A methionine, the very first residue of the target, a tail fiber assembly protein, lies in a loop of the binding site, which also takes in several strand and helix residues. Our binder is a nanobody. Every structure and outcome here is a computed prediction, with no measured affinity behind it.

The target sequence: MRFDSMKYYWNSANSQIYAFDREGSEDQFIFDGLELMTNEEVDQYYFKLNNPDPSVPPSSEIEVKWVAQEMEVIKEQLLRLEDEDPSALPGTERQWRDYRIALRAWKPGAEGFPYQNKRPKRPQ

The starting nanobody: EVQLVESGGGLVQPGGSLRLSCAASGFTFGIYLMAWFRQAPGKEREFVAESYRGLPFVYGASVVGRFTMSRDDSKNTVYLQMNSLRAEDTAVYYCAAVEAGRYDYDDFYWGQGTLVTVSS

A model of the two together, with the target as the first chain:
């Protein structure tokens, strides 16, 4: 997870990333060999996290399991919307019901299945 | 149901070591970002480390060189090896998980936490 309050350093010696307070309160822990990452490099790192490596094979099994997990989320979310629970996720009941319809169609034969970057998206 | 169960906390002297474990269930482990946070008394929850498969680990500055996170996807478990412990490492340590591609702390699942006390 990227934090706007942090700046990021790359350690090429061990291929790890270190997050420091952006305002410098932790600068005493910076040591030789750390390279400050540019915003573009940090964006690229978190872009890969948010868009998984395409070398990971697409899998119908993974997508079917993901749909099952999302169906439980939708079930709880629709109850929260009915209750007018302030902890409900963004989106209207109609939008969440439409998302459920899209997930029912997310199966072999669907356009984009089983590629994760083509999944139906939750209401915003 | 998503569950995260931390273990391995306890009382340890300064300079000592502990290894925390977080067993995860109820989700497809390989598509989740796994993280460690900690919360000391009277302080806000602090980021410690995170892991997503195939990417470099990310560590908070205060634990650099002392803590090592590891991940065993076959056991749905993450670990935090804590070495050279100091009194300021005293906190409740939380395991957390969020599906990759989600952008919000509100989407995190949290474990119950395990207490680490560093005292002479």
């Amino acid at each position: 997870m990227r934090f706007d309050s942090m700046k990021y350093y790359w350690n090429s010696a061990n291929s790890q990333i270190y997050a420091f307070d952006r305002e410098g309160s932790e600068d005493q822990f910076i040591f030789d060999g750390l390279e400050l990452m540019t915003n573009e490099e940090v964006d690229q790192y978190y872009f890969k996290l948010n868009n998984p490596d395409p070398s990971v094979p697409p899998s119908s099994e993974i997508e079917v399991k993901w749909v099952a997990q999302e169906m439980e989320v939708i079930k709880e979310q629709l109850l929260r919307l009915e209750d007018e629970d302030p902890s409900a996720l963004p989106g209207t009941e109609r939008q969440w019901r439409d998302y459920r319809i899209a997930l029912r169609a997310w199966k072999p034969g669907a356009e984009g299945f089983p590629y994760q970057n083509k999944r139906p998206k939750r209401p915003q | 149901e998503v569950q995260l169960v931390e273990s391995g906390g306890g009382l340890v002297q300064p300079g000592g070591s502990l290894r925390l474990s977080c067993a995860a269930s109820g989700f497809t482990f390989g598509i989740y970002l796994m993280a460690w946070f900690r919360q000391a008394p009277g302080k806000e929850r602090e980021f410690v480390a995170e892991s997503y498969r195939g990417l470099p680990f990310v560590y908070g500055a205060s634990v650099v060189g002392r803590f090592t996170m590891s991940r065993d996807d076959s056991k749905n478990t993450v670990y935090l090896q804590m070495n050279s412990l100091r009194a300021e490492d005293t906190a409740v340590y939380y395991c957390a998980a969020v599906e990759a591609g989600r952008y919000d702390y509100d989407d995190f699942y949290w474990g119950q936490g395990t207490l680490v006390t560093v005292s002479s």

We begin with three changes to the nanobody: F to Y at position 27, Y to H at position 32, and F to Y at position 108. The two CDR1 residues have no lasting target contact, while F108, in CDR3, rests on target M1. The variant ranks lower. It has no reliable bound pose, so contacts cannot tell us why, and the starting design remains our baseline.

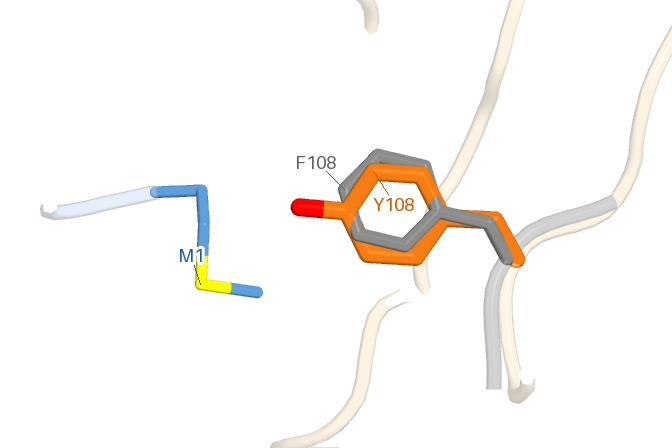
F to Y at position 108 is overlaid on the earlier pose near target M1, with the old side chain gray, the new one orange and the target blue. Dashes in these pictures mark polar contacts in a single prediction; the description keeps to bonds found in a majority of the models.

Next come G to L at position 30, Y to Q at position 103, and again F to Y at position 108. G30 in CDR1 has no steady partner; Y103 and F108 in CDR3 meet target N50 and M1. The combination is predicted to be helpful and becomes the baseline. L30 reaches target V56, Q103 grazes target M1 and N50, and Y108 stays on M1. The added hydrophobic contact may contribute, though no change is isolated.

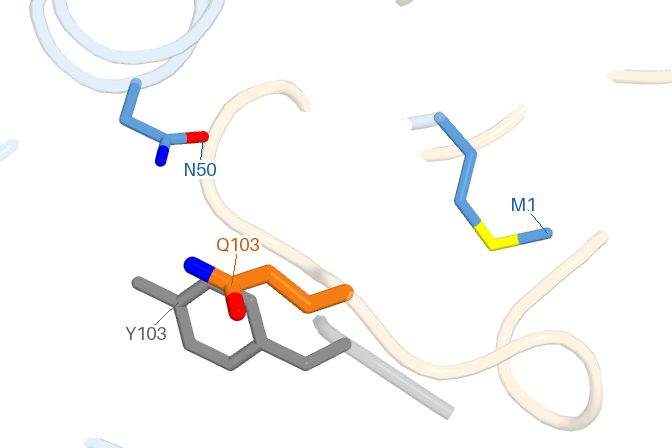
Y to Q at position 103 appears with target M1 and N50.

Now consider V to R at position 58, where the CDR2 valine nestles against target Y8, I17 and Y45. This is predicted to be severely harmful. No convincing pose emerges, probably because a long, charged side chain suits this hydrophobic cluster poorly.

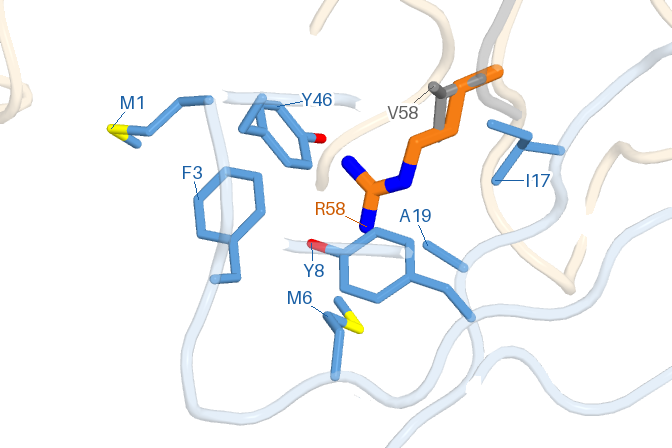
V to R at position 58 is overlaid on the earlier pose among target Y8, I17, A19 and Y46.

Staying in CDR2, we take Y to F at position 52 and F to T at position 57. Y52 lies on target L49 and P52; F57 leans on target Q16 and makes backbone hydrogen bonds with Q16 and I17. The modelled interaction gets stronger, and both changes stay. The pose shifts, with F52 keeping the same partners and T57 the backbone pairing with target I17. Phenylalanine may suit the nonpolar patch, and threonine favors strands, but we cannot divide the credit.

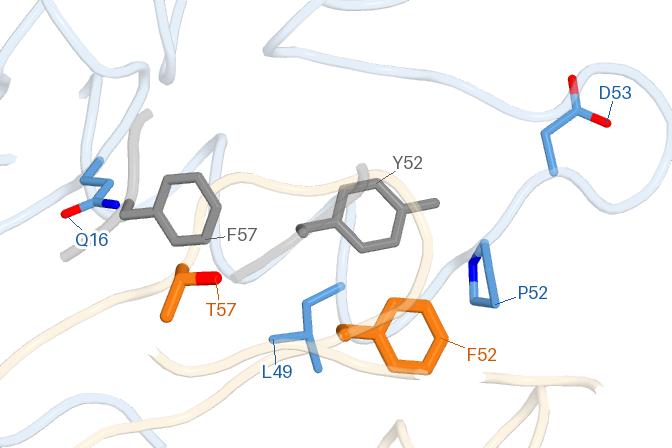
Y to F at position 52 and F to T at position 57 appear with target Q16, L49, P52 and D53.

What about V to L at position 58 with Y to I at position 59? V58 contacts target Y8, I17 and Y45, while Y59 covers target Q16 and Y18 and pairs its backbone with I17 and A19. The variant ranks far lower and lacks a dependable pose. Leucine might crowd the cluster, or the aromatic ring might be missed.

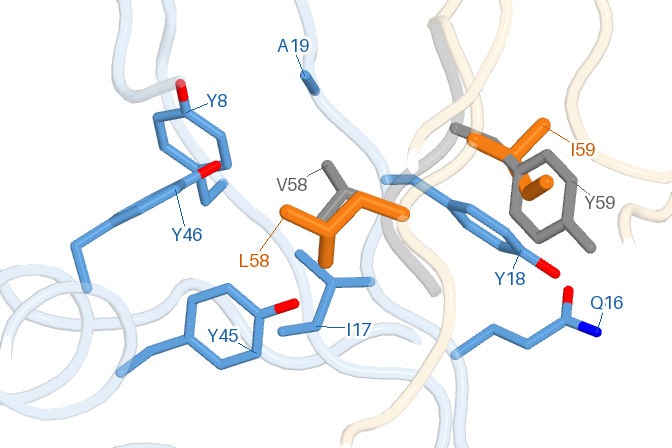
V to L at position 58 and Y to I at position 59 are overlaid on the earlier pose near target Y8, Q16, I17, Y18 and Y45.

Another pairing is V to F at position 58 and Y to W at position 105. The valine has those same three partners, and Y105 in CDR3 rests on target M1. These changes are predicted to impair binding greatly. No pose can be trusted; both side chains grow, so crowding is plausible.

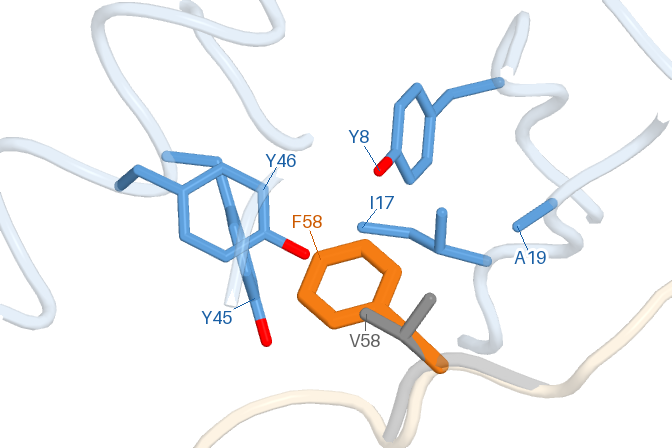
V to F at position 58 is overlaid on the earlier pose beside target Y8, I17 and Y45.

Then we have F to Y at position 52, V to P at position 58, and D to Y at position 104. F52 touches target L49 and P52, V58 sits in its cluster, and D104 in CDR3 brushes target M1. The modelled interaction gets much weaker, with no settled pose. Proline could distort the neighboring backbone pairing, although the other changes may matter too.

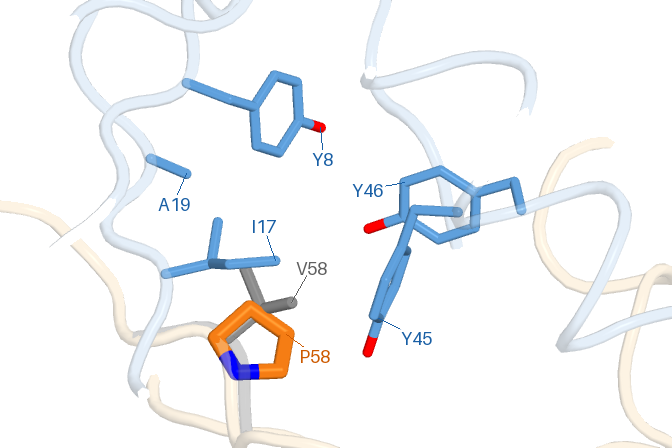
V to P at position 58 is overlaid on the earlier pose beside target Y8, I17 and Y45.

Take F to L at position 52 alone, replacing the ring over target L49 and P52. This is predicted to be deleterious. Leucine keeps target L49 but loses P52, and the nanobody's framework F37 comes off target F3. The ring seems to supply the reach needed to span both partners.

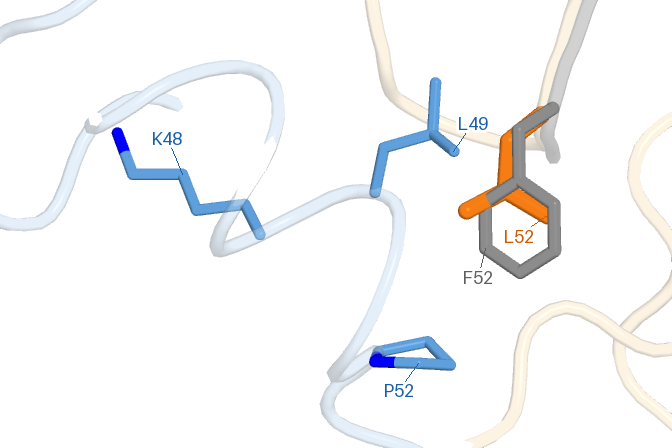
F to L at position 52 appears with target K48, L49 and P52.

We turn to L to I at position 33 and G to S at position 101. L33 in CDR1 lightly touches target M1 and L49, and G101 in CDR3 makes a backbone hydrogen bond to target N50. The pair ranks far lower, without a credible pose. That bond may depend on glycine's flexibility, or isoleucine's branching may fit poorly.

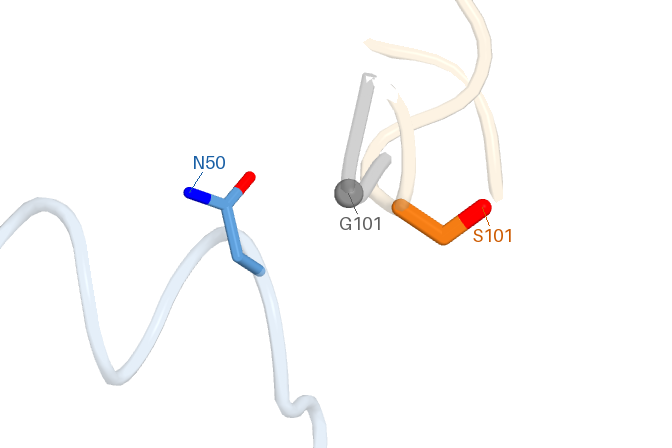
G to S at position 101 is overlaid on the earlier pose next to target N50.

Back in CDR2, we have G to V at position 54 and L to V at position 55. G54 skims target P58, S59, S60 and P114, while L55 lies against target Y45, L49 and P114. Together they are predicted to be very harmful, and the pose becomes uncertain. Perhaps one adds bulk where room is scarce while the other shortens a useful hydrophobic side chain.

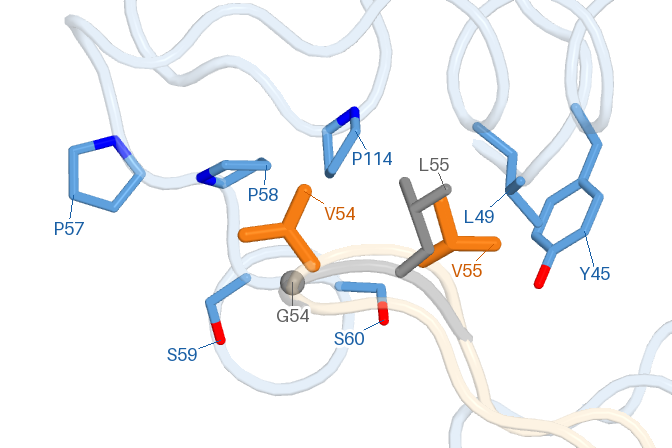
G to V at position 54 and L to V at position 55 are overlaid on the earlier pose near target Y45, L49, P58, S60 and P114.

The next variant combines F to L at position 52, P to D at position 56, and Y to R at position 105. F52 meets target L49 and P52, and Y105 meets target M1. P56 fits against target W10, I17, Y45, S60 and P108, with a backbone hydrogen bond to Y45. Modelled binding weakens sharply, leaving no reliable pose. Charges on largely nonpolar surfaces probably compound the cost already seen for leucine.

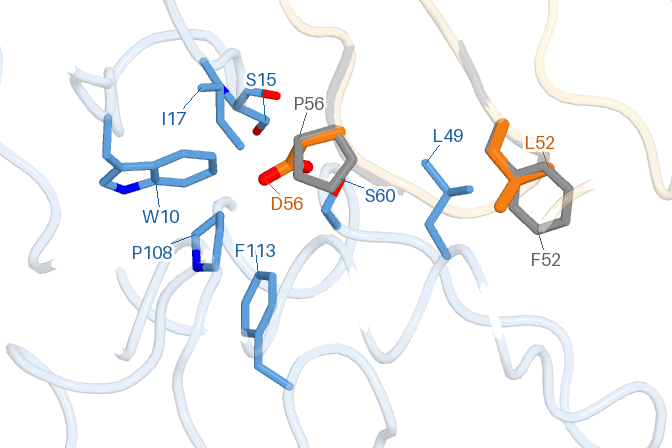
P to D at position 56 and F to L at position 52 are overlaid on the earlier pose near target W10, I17, L49, S60 and P108.

Here is a single change, D to S at position 104, where the aspartate only grazes target M1. It is predicted to be strongly deleterious, and no clear pose forms. So slight a contact does not explain this; the aspartate might help shape CDR3.

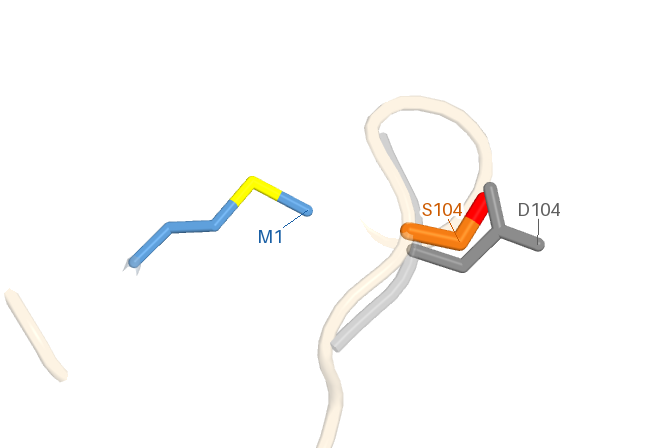
D to S at position 104 is overlaid on the earlier pose near target M1.

Nearby is A to S at position 100, where the CDR3 alanine rests on target L49. The change is predicted to improve binding and joins the baseline. Serine hydrogen-bonds to the backbone of target L49 and contacts P52. Its hydroxyl likely adds a polar anchor with little extra bulk.

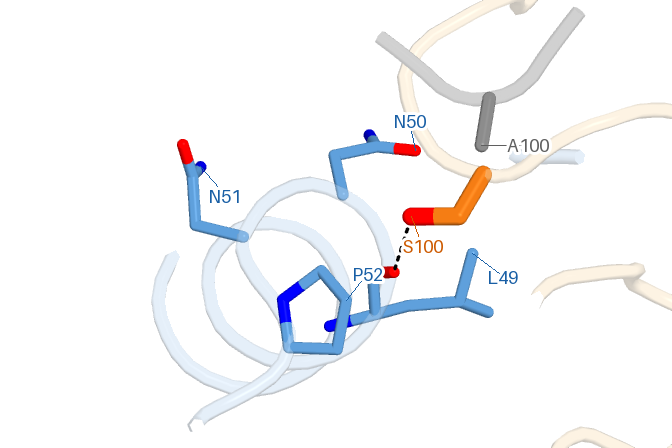
A to S at position 100 appears with target L49, N50, N51 and P52.

Now take F to E at position 52, V to N at position 58, and Y to N at position 59. On the target, F52 covers L49 and P52, V58 meets Y8, I17 and Y45, and Y59 runs along Q16 to A19. This variant ranks far lower and has no trustworthy pose. Three polar replacements presumably sacrifice much of CDR2's hydrophobic packing.

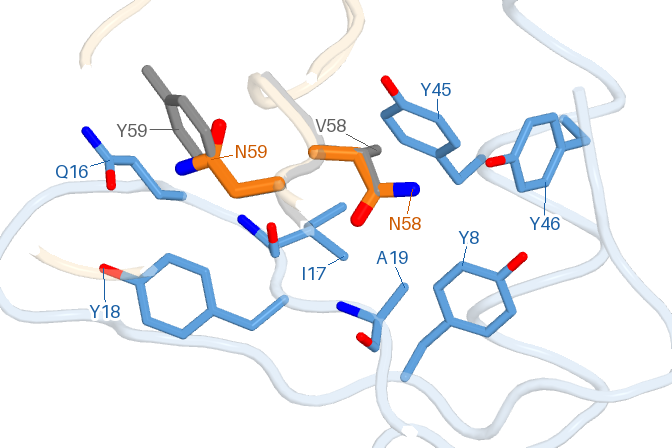
V to N at position 58 and Y to N at position 59 are overlaid on the earlier pose near target Y8, Q16, I17, Y18 and Y45.

Consider I to D at position 31 with Y to L at position 108. I31 in CDR1 has no steady partner, and Y108 lies on target M1. The pair is predicted to be beneficial, and both are kept. D31 still has no lasting contact, L108 holds target M1, and the nanobody's L33 now settles against that methionine too. Leucine may allow closer packing, although an indirect contribution from aspartate remains possible.

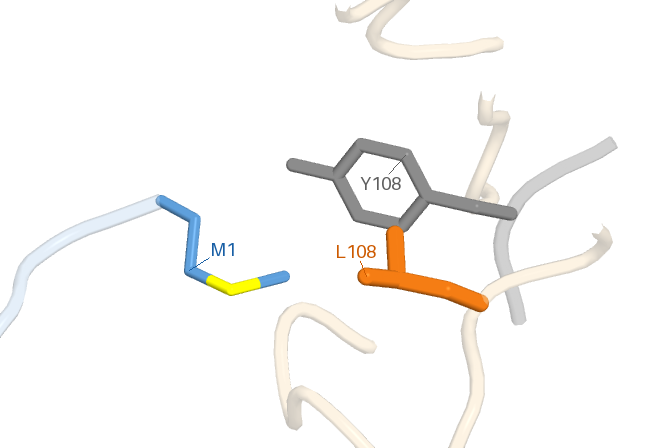
Y to L at position 108 appears with target M1.

That gives us the best design overall, ranking far higher than the start, with a confidently predicted interface. It carries the new residues L30, D31, F52, T57, S100, Q103 and L108.

Its sequence: EVQLVESGGGLVQPGGSLRLSCAASGFTFLDYLMAWFRQAPGKEREFVAESFRGLPTVYGASVVGRFTMSRDDSKNTVYLQMNSLRAEDTAVYYCAAVESGRQDYDDLYWGQGTLVTVSS

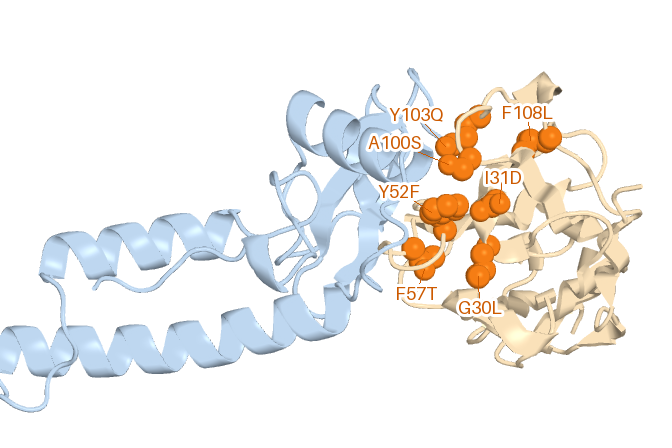
The whole final complex shows the target in pale blue, the nanobody in pale orange, and side chains that differ from the start as orange spheres.

So what does this target want? The predictions favor a binder whose backbone at positions 57, 59 and 61 pairs with target I17 and A19. Around that pairing they favor hydrophobic side chains: a ring at 52 spanning target L49 and P52, leucine at 55, proline at 56, a compact valine at 58 and tyrosine at 59. They also favor a small hydrogen-bonding residue at 100, packing around target M1 from positions 33, 105 and 108, and keeping aspartate at 104.

They argue against charge in CDR2's hydrophobic contacts and against replacing V58, since every variant that does so ranks far lower, though only arginine is tested alone. More tentatively, because those changes come in pairs, they disfavor giving up the binder's glycines at 54 and 101.